# Nanobody design against a Lachnospiraceae anti-sigma factor antagonist

Target, the anti-sigma factor antagonist: MEYELNGVNLIVHLPGELDHHSVRTLPQDIELLFGEYEIRRIIFDFSAVTFMDSSGIGAVLGRYKRMCERDGDITLYGMNRRTRKLLEMAGVGKLAAMYEKKEEALKR

Starting nanobody, numbered sequentially along the chain: DVQLVESGGGLVQPGGSLRLSCAASGDLSGFSIVGWYRQAPGKQRELVATISNSGKANYADSVKGRFTISRDNAKNTVYLQMNSLRPEDTAVYYCNALKNIGPNIFRSYWGQGTLVTVSS

Computed backbone of the complex, before any changes:
Amino acid sequence: MEYELNGVNLIVHLPGELDHHSVRTLPQDIELLFGEYEIRRIIFDFSAVTFMDSSGIGAVLGRYKRMCERDGDITLYGMNRRTRKLLEMAGVGKLAAMYEKKEEALKR
Amino acid sequence: DVQLVESGGGLVQPGGSLRLSCAASGDLSGFSIVGWYRQAPGKQRELVATISNSGKANYADSVKGRFTISRDNAKNTVYLQMNSLRPEDTAVYYCNALKNIGPNIFRSYWGQGTLVTVSS
């Protein structure tokens, strides 16, 4: 899993398959970064994602809850058509803004 | 590429000590944060200790005063000295590290784990 810092934004570059195996360590990786850097927003990069199951959705929701505890937020970008539909059906769109491109997710 | 290999696990009696090692196959100086996690049977993986690139160590309350994390960049190794071991410390222990691979870009690495059994 690769991570990129941009100011107070943590960009998570998600792998092609977002499942139980690939998301297993995501919470722990992010908590290490919280200990070293000030992070107010997690930005999920879905550009490489071609498959996602309920574990992948759960990972996004888990990070949303964690960021609420920290008075921060999450955003998403780069979803393909199928991935976006799955996230919307799970209600993620009501919790987090979804963008087409990285630059949009970084702006405010 | 970097590999993390844990060693030092084993069977120990309560009150005993073990020293875990996490050896990196690459230059450890590029790692921003290194941590030890553990997972007991049927439980979630939990943080045990971290050491930052500034040398600051943090510990879970359950191990504070008994465990010490340290870092030897010359040997590309991170250590977890575990003293006064208790049966509840029984778990698979994992090394985790975030390596800086570019300007503000990090890659996570995990070891395969080493089993520690504290038998009463």

All structures and binding changes here are computed predictions, not measurements.

## 1. S52Y/N53E/L98D

Carrying S52Y/N53E/L98D, the binder is predicted to attach far less firmly than the starting design, with no reliable pose. Its L98, in CDR3, originally rests against target Y3, L32 and L33. A charged aspartate probably suits that hydrophobic patch poorly, although the two CDR2 replacements may contribute.

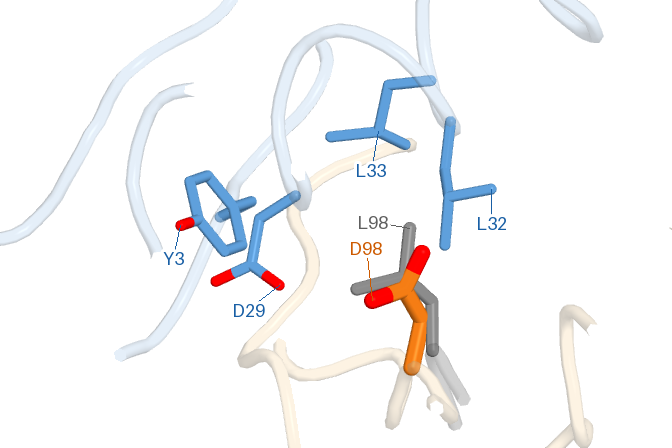
L98D laid onto the earlier pose near target Y3, D29, L32 and L33, with the old side chain gray, the new one orange and target residues blue. Here and below, any dashes link polar atoms that lie close in one sampled model; only those that persist from model to model count as bonds in the text.

## 2. F106L

If F106L is made, binding is likely to be comparable, so the starting design stays. Leucine keeps this CDR3 position's backbone hydrogen bond with target Y3 and its packing on target L5 and Y37. The aromatic ring appears dispensable.

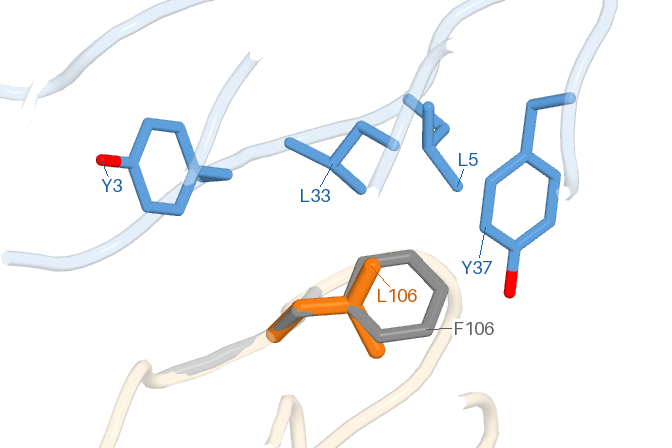
F106L beside target Y3, L5, L33 and Y37.

## 3. I33V/N104T/F106L/S108A

With I33V/N104T/F106L/S108A, predicted affinity is maintained, and nothing is carried forward. Binder V33, in CDR1, still meets target L32 and E36. In CDR3, positions 104, 106 and 108 keep their backbone hydrogen bonds with target L5, Y3 and M1, pairing like a β-strand. That may explain the tolerance, even though alanine cannot keep serine's hydrogen bond to target D29.

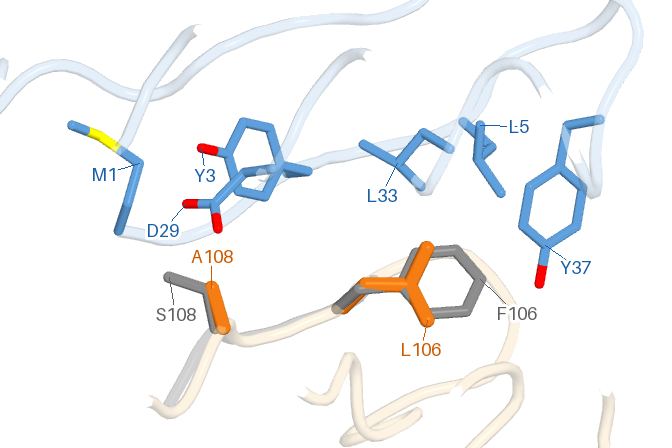
F106L/S108A with target M1, Y3, L5, D29 and Y37.

## 4. S32G/L98N/I101L/R107Y

The S32G/L98N/I101L/R107Y variant is predicted to be a severely impaired binder. Its N98 loses hold of the hydrophobic patch, and Y107 gives up the salt bridge with target E2, though it hydrogen-bonds to the target's M1 backbone. Hydrogen bonds to target Q28 and D29 also disappear. A polar residue at 98 is again a suspect.

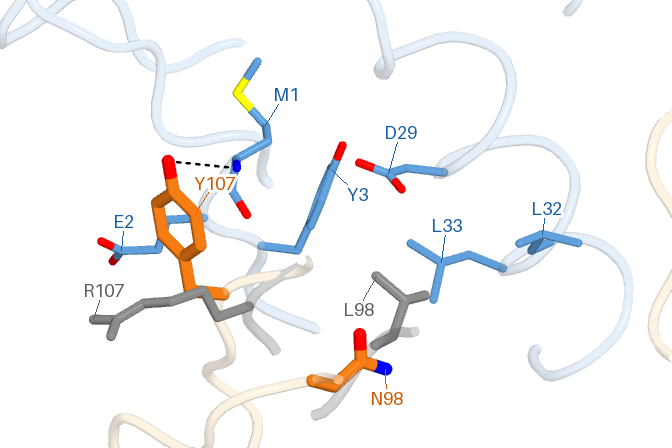
R107Y/L98N near target M1, E2, Y3, L32 and L33.

## 5. S52N

According to the structural model, S52N increases binding, making this the best design so far. The CDR2 serine only grazes target E36, whereas asparagine packs against it and forms a hydrogen bond. The longer side chain seems to bring a donor within reach of the glutamate.

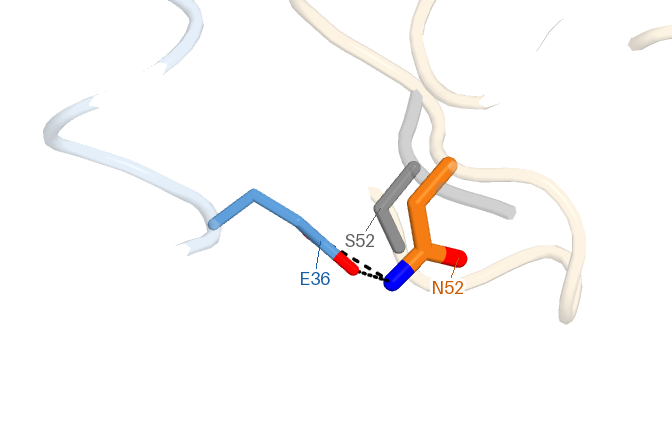
S52N beside target E36.

## 6. N52Q/I101F/N104T/S108V

Next comes N52Q/I101F/N104T/S108V, which is predicted to hurt binding. Binder Q52 loses the hydrogen bond to target E36, suggesting that length matters as well as the amide. Binder F101 leaves target E2, and V108 loses its hydrogen bonds with target M1 and D29. Any of these losses could contribute.

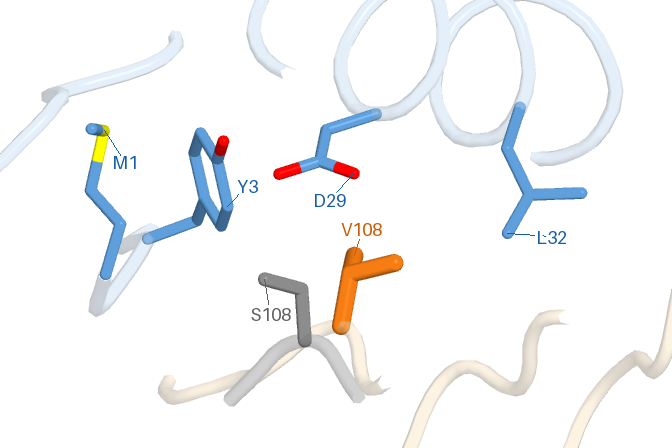
S108V among target M1, Y3, D29 and L32.

## 7. G35F/N96K/F106M/R107M

Carrying G35F/N96K/F106M/R107M, the binder is expected to attach far less firmly, and no dependable pose emerges. Binder G35 and N96 both sit by target L32, with N96 also hydrogen-bonding to target D29. Long or bulky side chains may crowd this spot, while methionine at 107 cannot form the salt bridge.

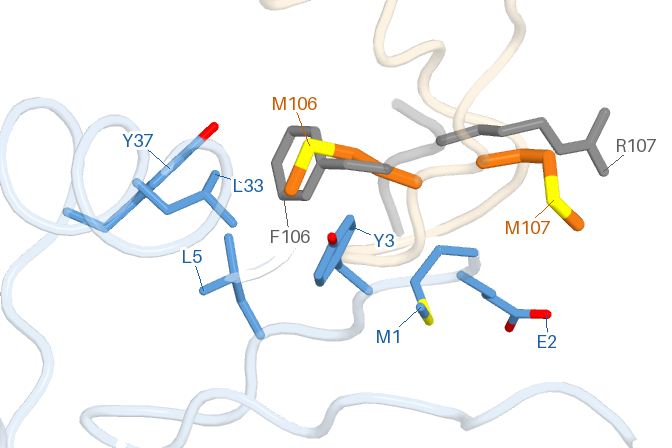
F106M/R107M with target E2, Y3, L5 and Y37.

## 8. S32L/I33N/L98Y/N104W

If S32L/I33N/L98Y/N104W is made, binding is likely to be much poorer. The model cannot place the binder with confidence, so explanations are tentative. Binder I33 and L98 both cover target L32, and their replacements bring an amide and a hydroxyl toward that nonpolar surface.

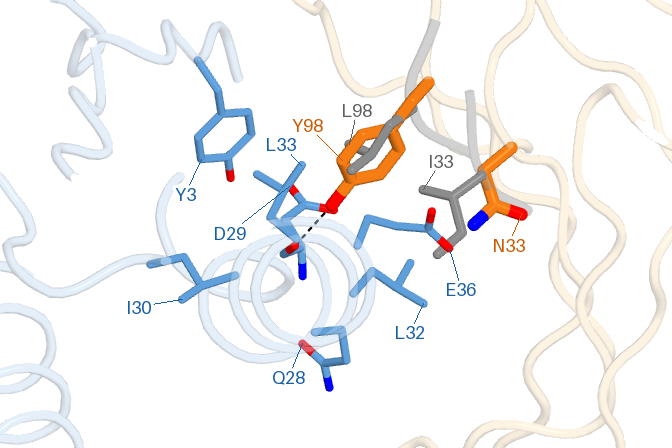
L98Y/I33N near target Y3, L32, L33 and E36.

## 9. I33V/N104S/F106L/S108A

With I33V/N104S/F106L/S108A, computed affinity holds steady, and the S52N design remains the best so far. All the CDR3 backbone pairing survives. The smaller binder residues V33 and L106 lose contact with target E36 and L33, respectively, at no evident net cost.

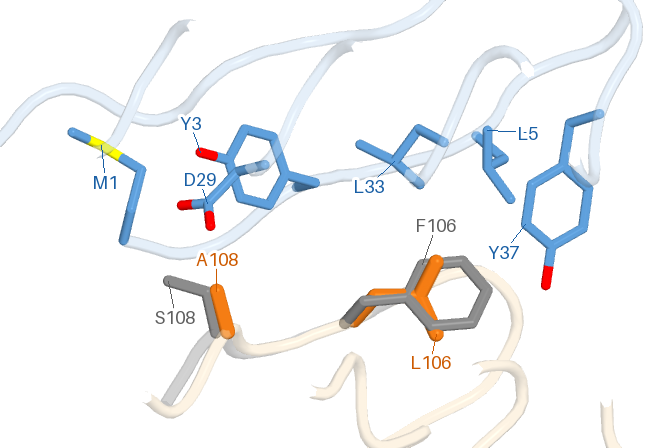
F106L/S108A against target M1, Y3, L5, D29 and L33.

## 10. S32P/F106L/S108A

The S32P/F106L/S108A variant is predicted to be an improved binder, and all three replacements are kept. Binder P32 packs on target Y37, which serine only brushes, and may also stiffen CDR1. Because F106L and S108A both appear in earlier neutral variants, proline is the likeliest source of the gain, though it is never tested alone.

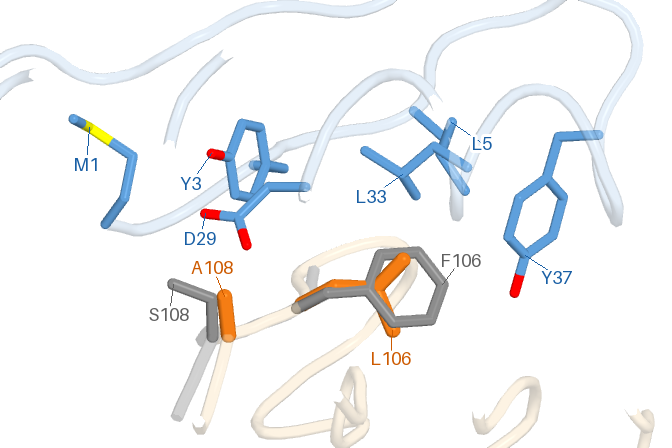
F106L/S108A near target M1, Y3, L5, D29 and Y37.

## 11. I33T/G35I/L106I/R107D

According to the model, I33T/G35I/L106I/R107D sharply decreases binding and leaves no trustworthy pose. Aspartate at binder 107 would face the like charge of target E2. The replacements at binder 33 and 35 add polarity and bulk beside target L32, so several causes are plausible.

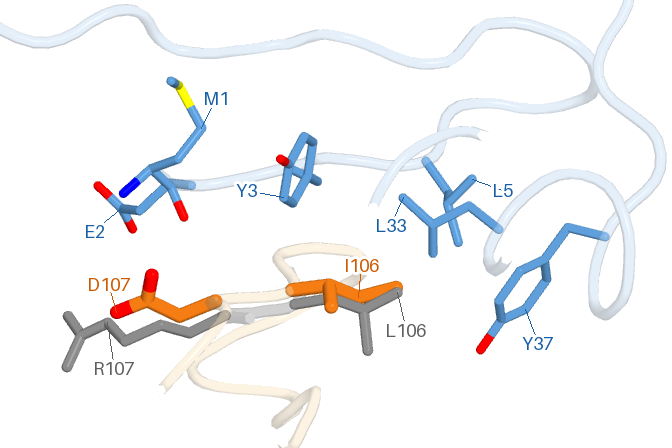
L106I/R107D with target E2, Y3, L5 and Y37.

## 12. N104T

Now take N104T, which makes no appreciable difference to predicted binding and is not kept. Threonine loses the packing on target L5 but retains the backbone hydrogen bond, apparently this position's main contribution.

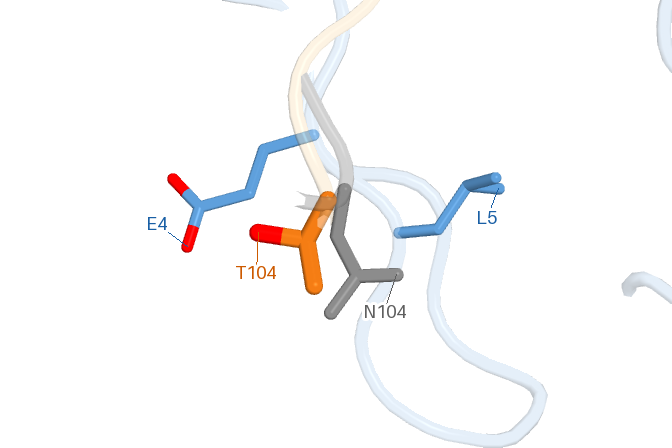
N104T beside target E4 and L5.

## 13. G30L/I33V/L98F/I105L

Carrying G30L/I33V/L98F/I105L, the binder is predicted to attach more firmly, and this becomes the best design so far. Binder F98 covers target Y3, L32 and L33 and also reaches D29, plausibly filling the patch better without adding a polar group. Binder V33 and L105 keep their predecessors' contacts, and L30 makes no steady one.

Elsewhere, the binder's framework Y37 gains packing on target L32, while binder P32 and L106 slip away from target Y37 and L5, respectively. L98F is an attractive explanation, but it is not isolated.

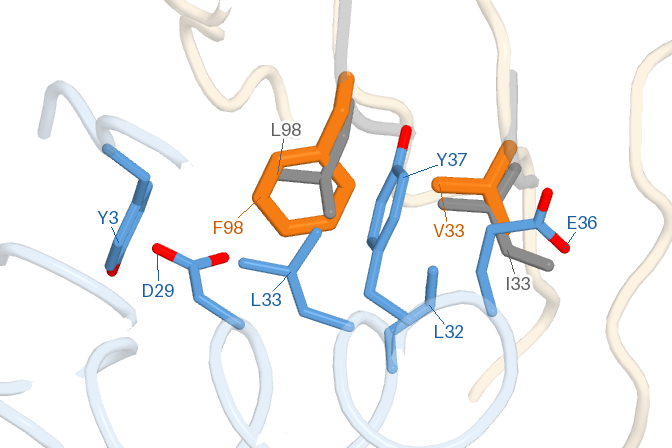
L98F/I33V among target Y3, D29, L32, L33 and E36.

## 14. N100K

If N100K is made, binding is likely to be comparable, and the replacement is not adopted. Neither side chain at this CDR3 position touches the target steadily, so the added charge has no evident partner.

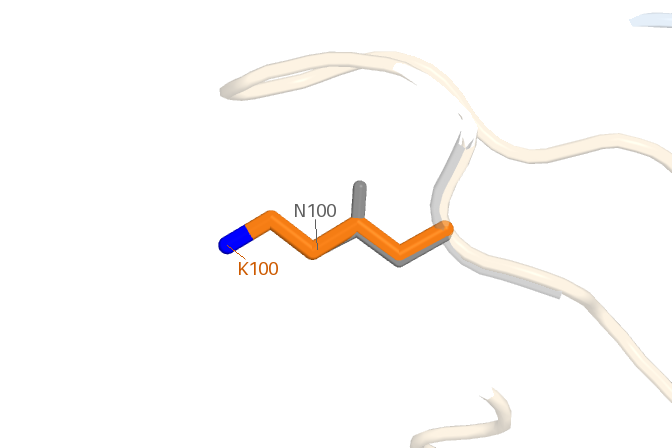
N100K, with no target residue close enough to draw.

## 15. N96S/N104T/L105V/R107I

With N96S/N104T/L105V/R107I, predicted affinity is maintained, leaving the best design so far in place. The binder loses the hydrogen bond from 96 to target D29, the salt bridge with target E2 and the backbone bond with target M1. Its I107 still packs on target E2, and V105 now touches both E2 and E4. Added packing may compensate, but none of the lost bonds looks essential here.

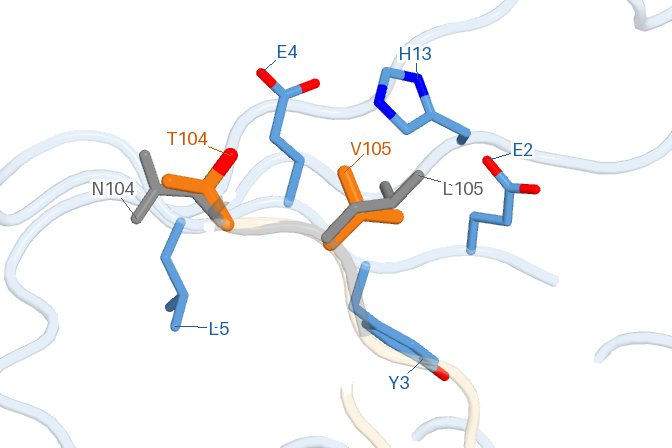
L105V/N104T along target E2, Y3, E4, L5 and H13.

## 16. F98L/I101K/N104H/L106V

The F98L/I101K/N104H/L106V variant is predicted to be a greatly impaired binder. Its L98 loses target Y3 and D29, K101 leaves target E2 despite their opposite charges, and V106 no longer reaches target Y37. Backbone pairing at 104 and 106 persists, suggesting that it needs side-chain packing around it. Leucine at 98 serves in earlier designs, so that reversion probably explains only part of the drop.

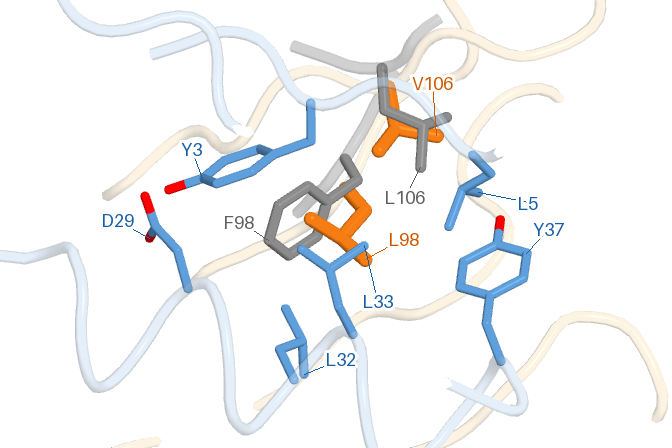
L106V/F98L near target Y3, L5, D29, L32, L33 and Y37.

## The resulting design

The best design overall is variant 13, which carries G30L/S32P/I33V/S52N/L98F/I105L/F106L/S108A. It has a confidently modelled interface and is predicted to bind far better than the starting nanobody.

Final sequence: DVQLVESGGGLVQPGGSLRLSCAASGDLSLFPVVGWYRQAPGKQRELVATINNSGKANYADSVKGRFTISRDNAKNTVYLQMNSLRPEDTAVYYCNAFKNIGPNLLRAYWGQGTLVTVSS

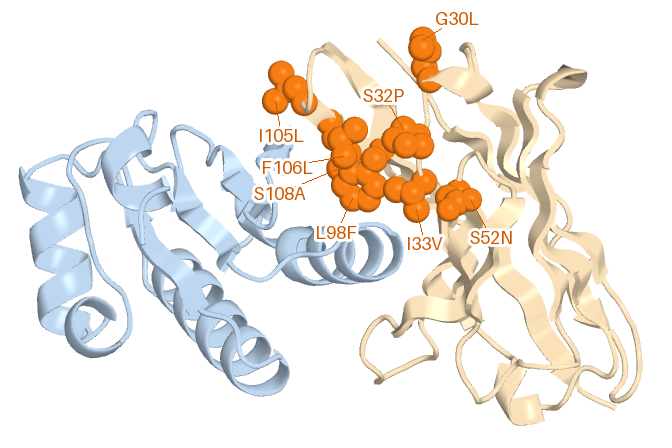
The final complex, with the target pale blue, the binder pale orange and side chains that differ from the start as orange spheres.

## What the target wants

The predictions favor a CDR3 whose backbone pairs with target L5, Y3 and M1. Along it, the binder accommodates asparagine, serine or threonine at 104, leucine or phenylalanine at 106, and serine or alanine at 108. Target E2 is met by binder I101 and R107, although isoleucine at 107 is tolerated in one combination.

They also favor nonpolar cover for target Y3, L32 and L33, with phenylalanine at binder 98 and valine or isoleucine at 33. Asparagine at binder 52, bonding to target E36, is the only gain traced to a single replacement, while proline at 32 is a probable one. Binder framework residues Y37, R45, T50 and W110, never varied, complete the contact with the target helix around Q28, D29 and L32.

The predictions argue against polar groups at binder 33 or 98, bulk at 35, lysine at 96, large rings at 104, an acid at 107 and replacing I101. Each appears only in variants with several replacements, so these are cautions rather than isolated effects.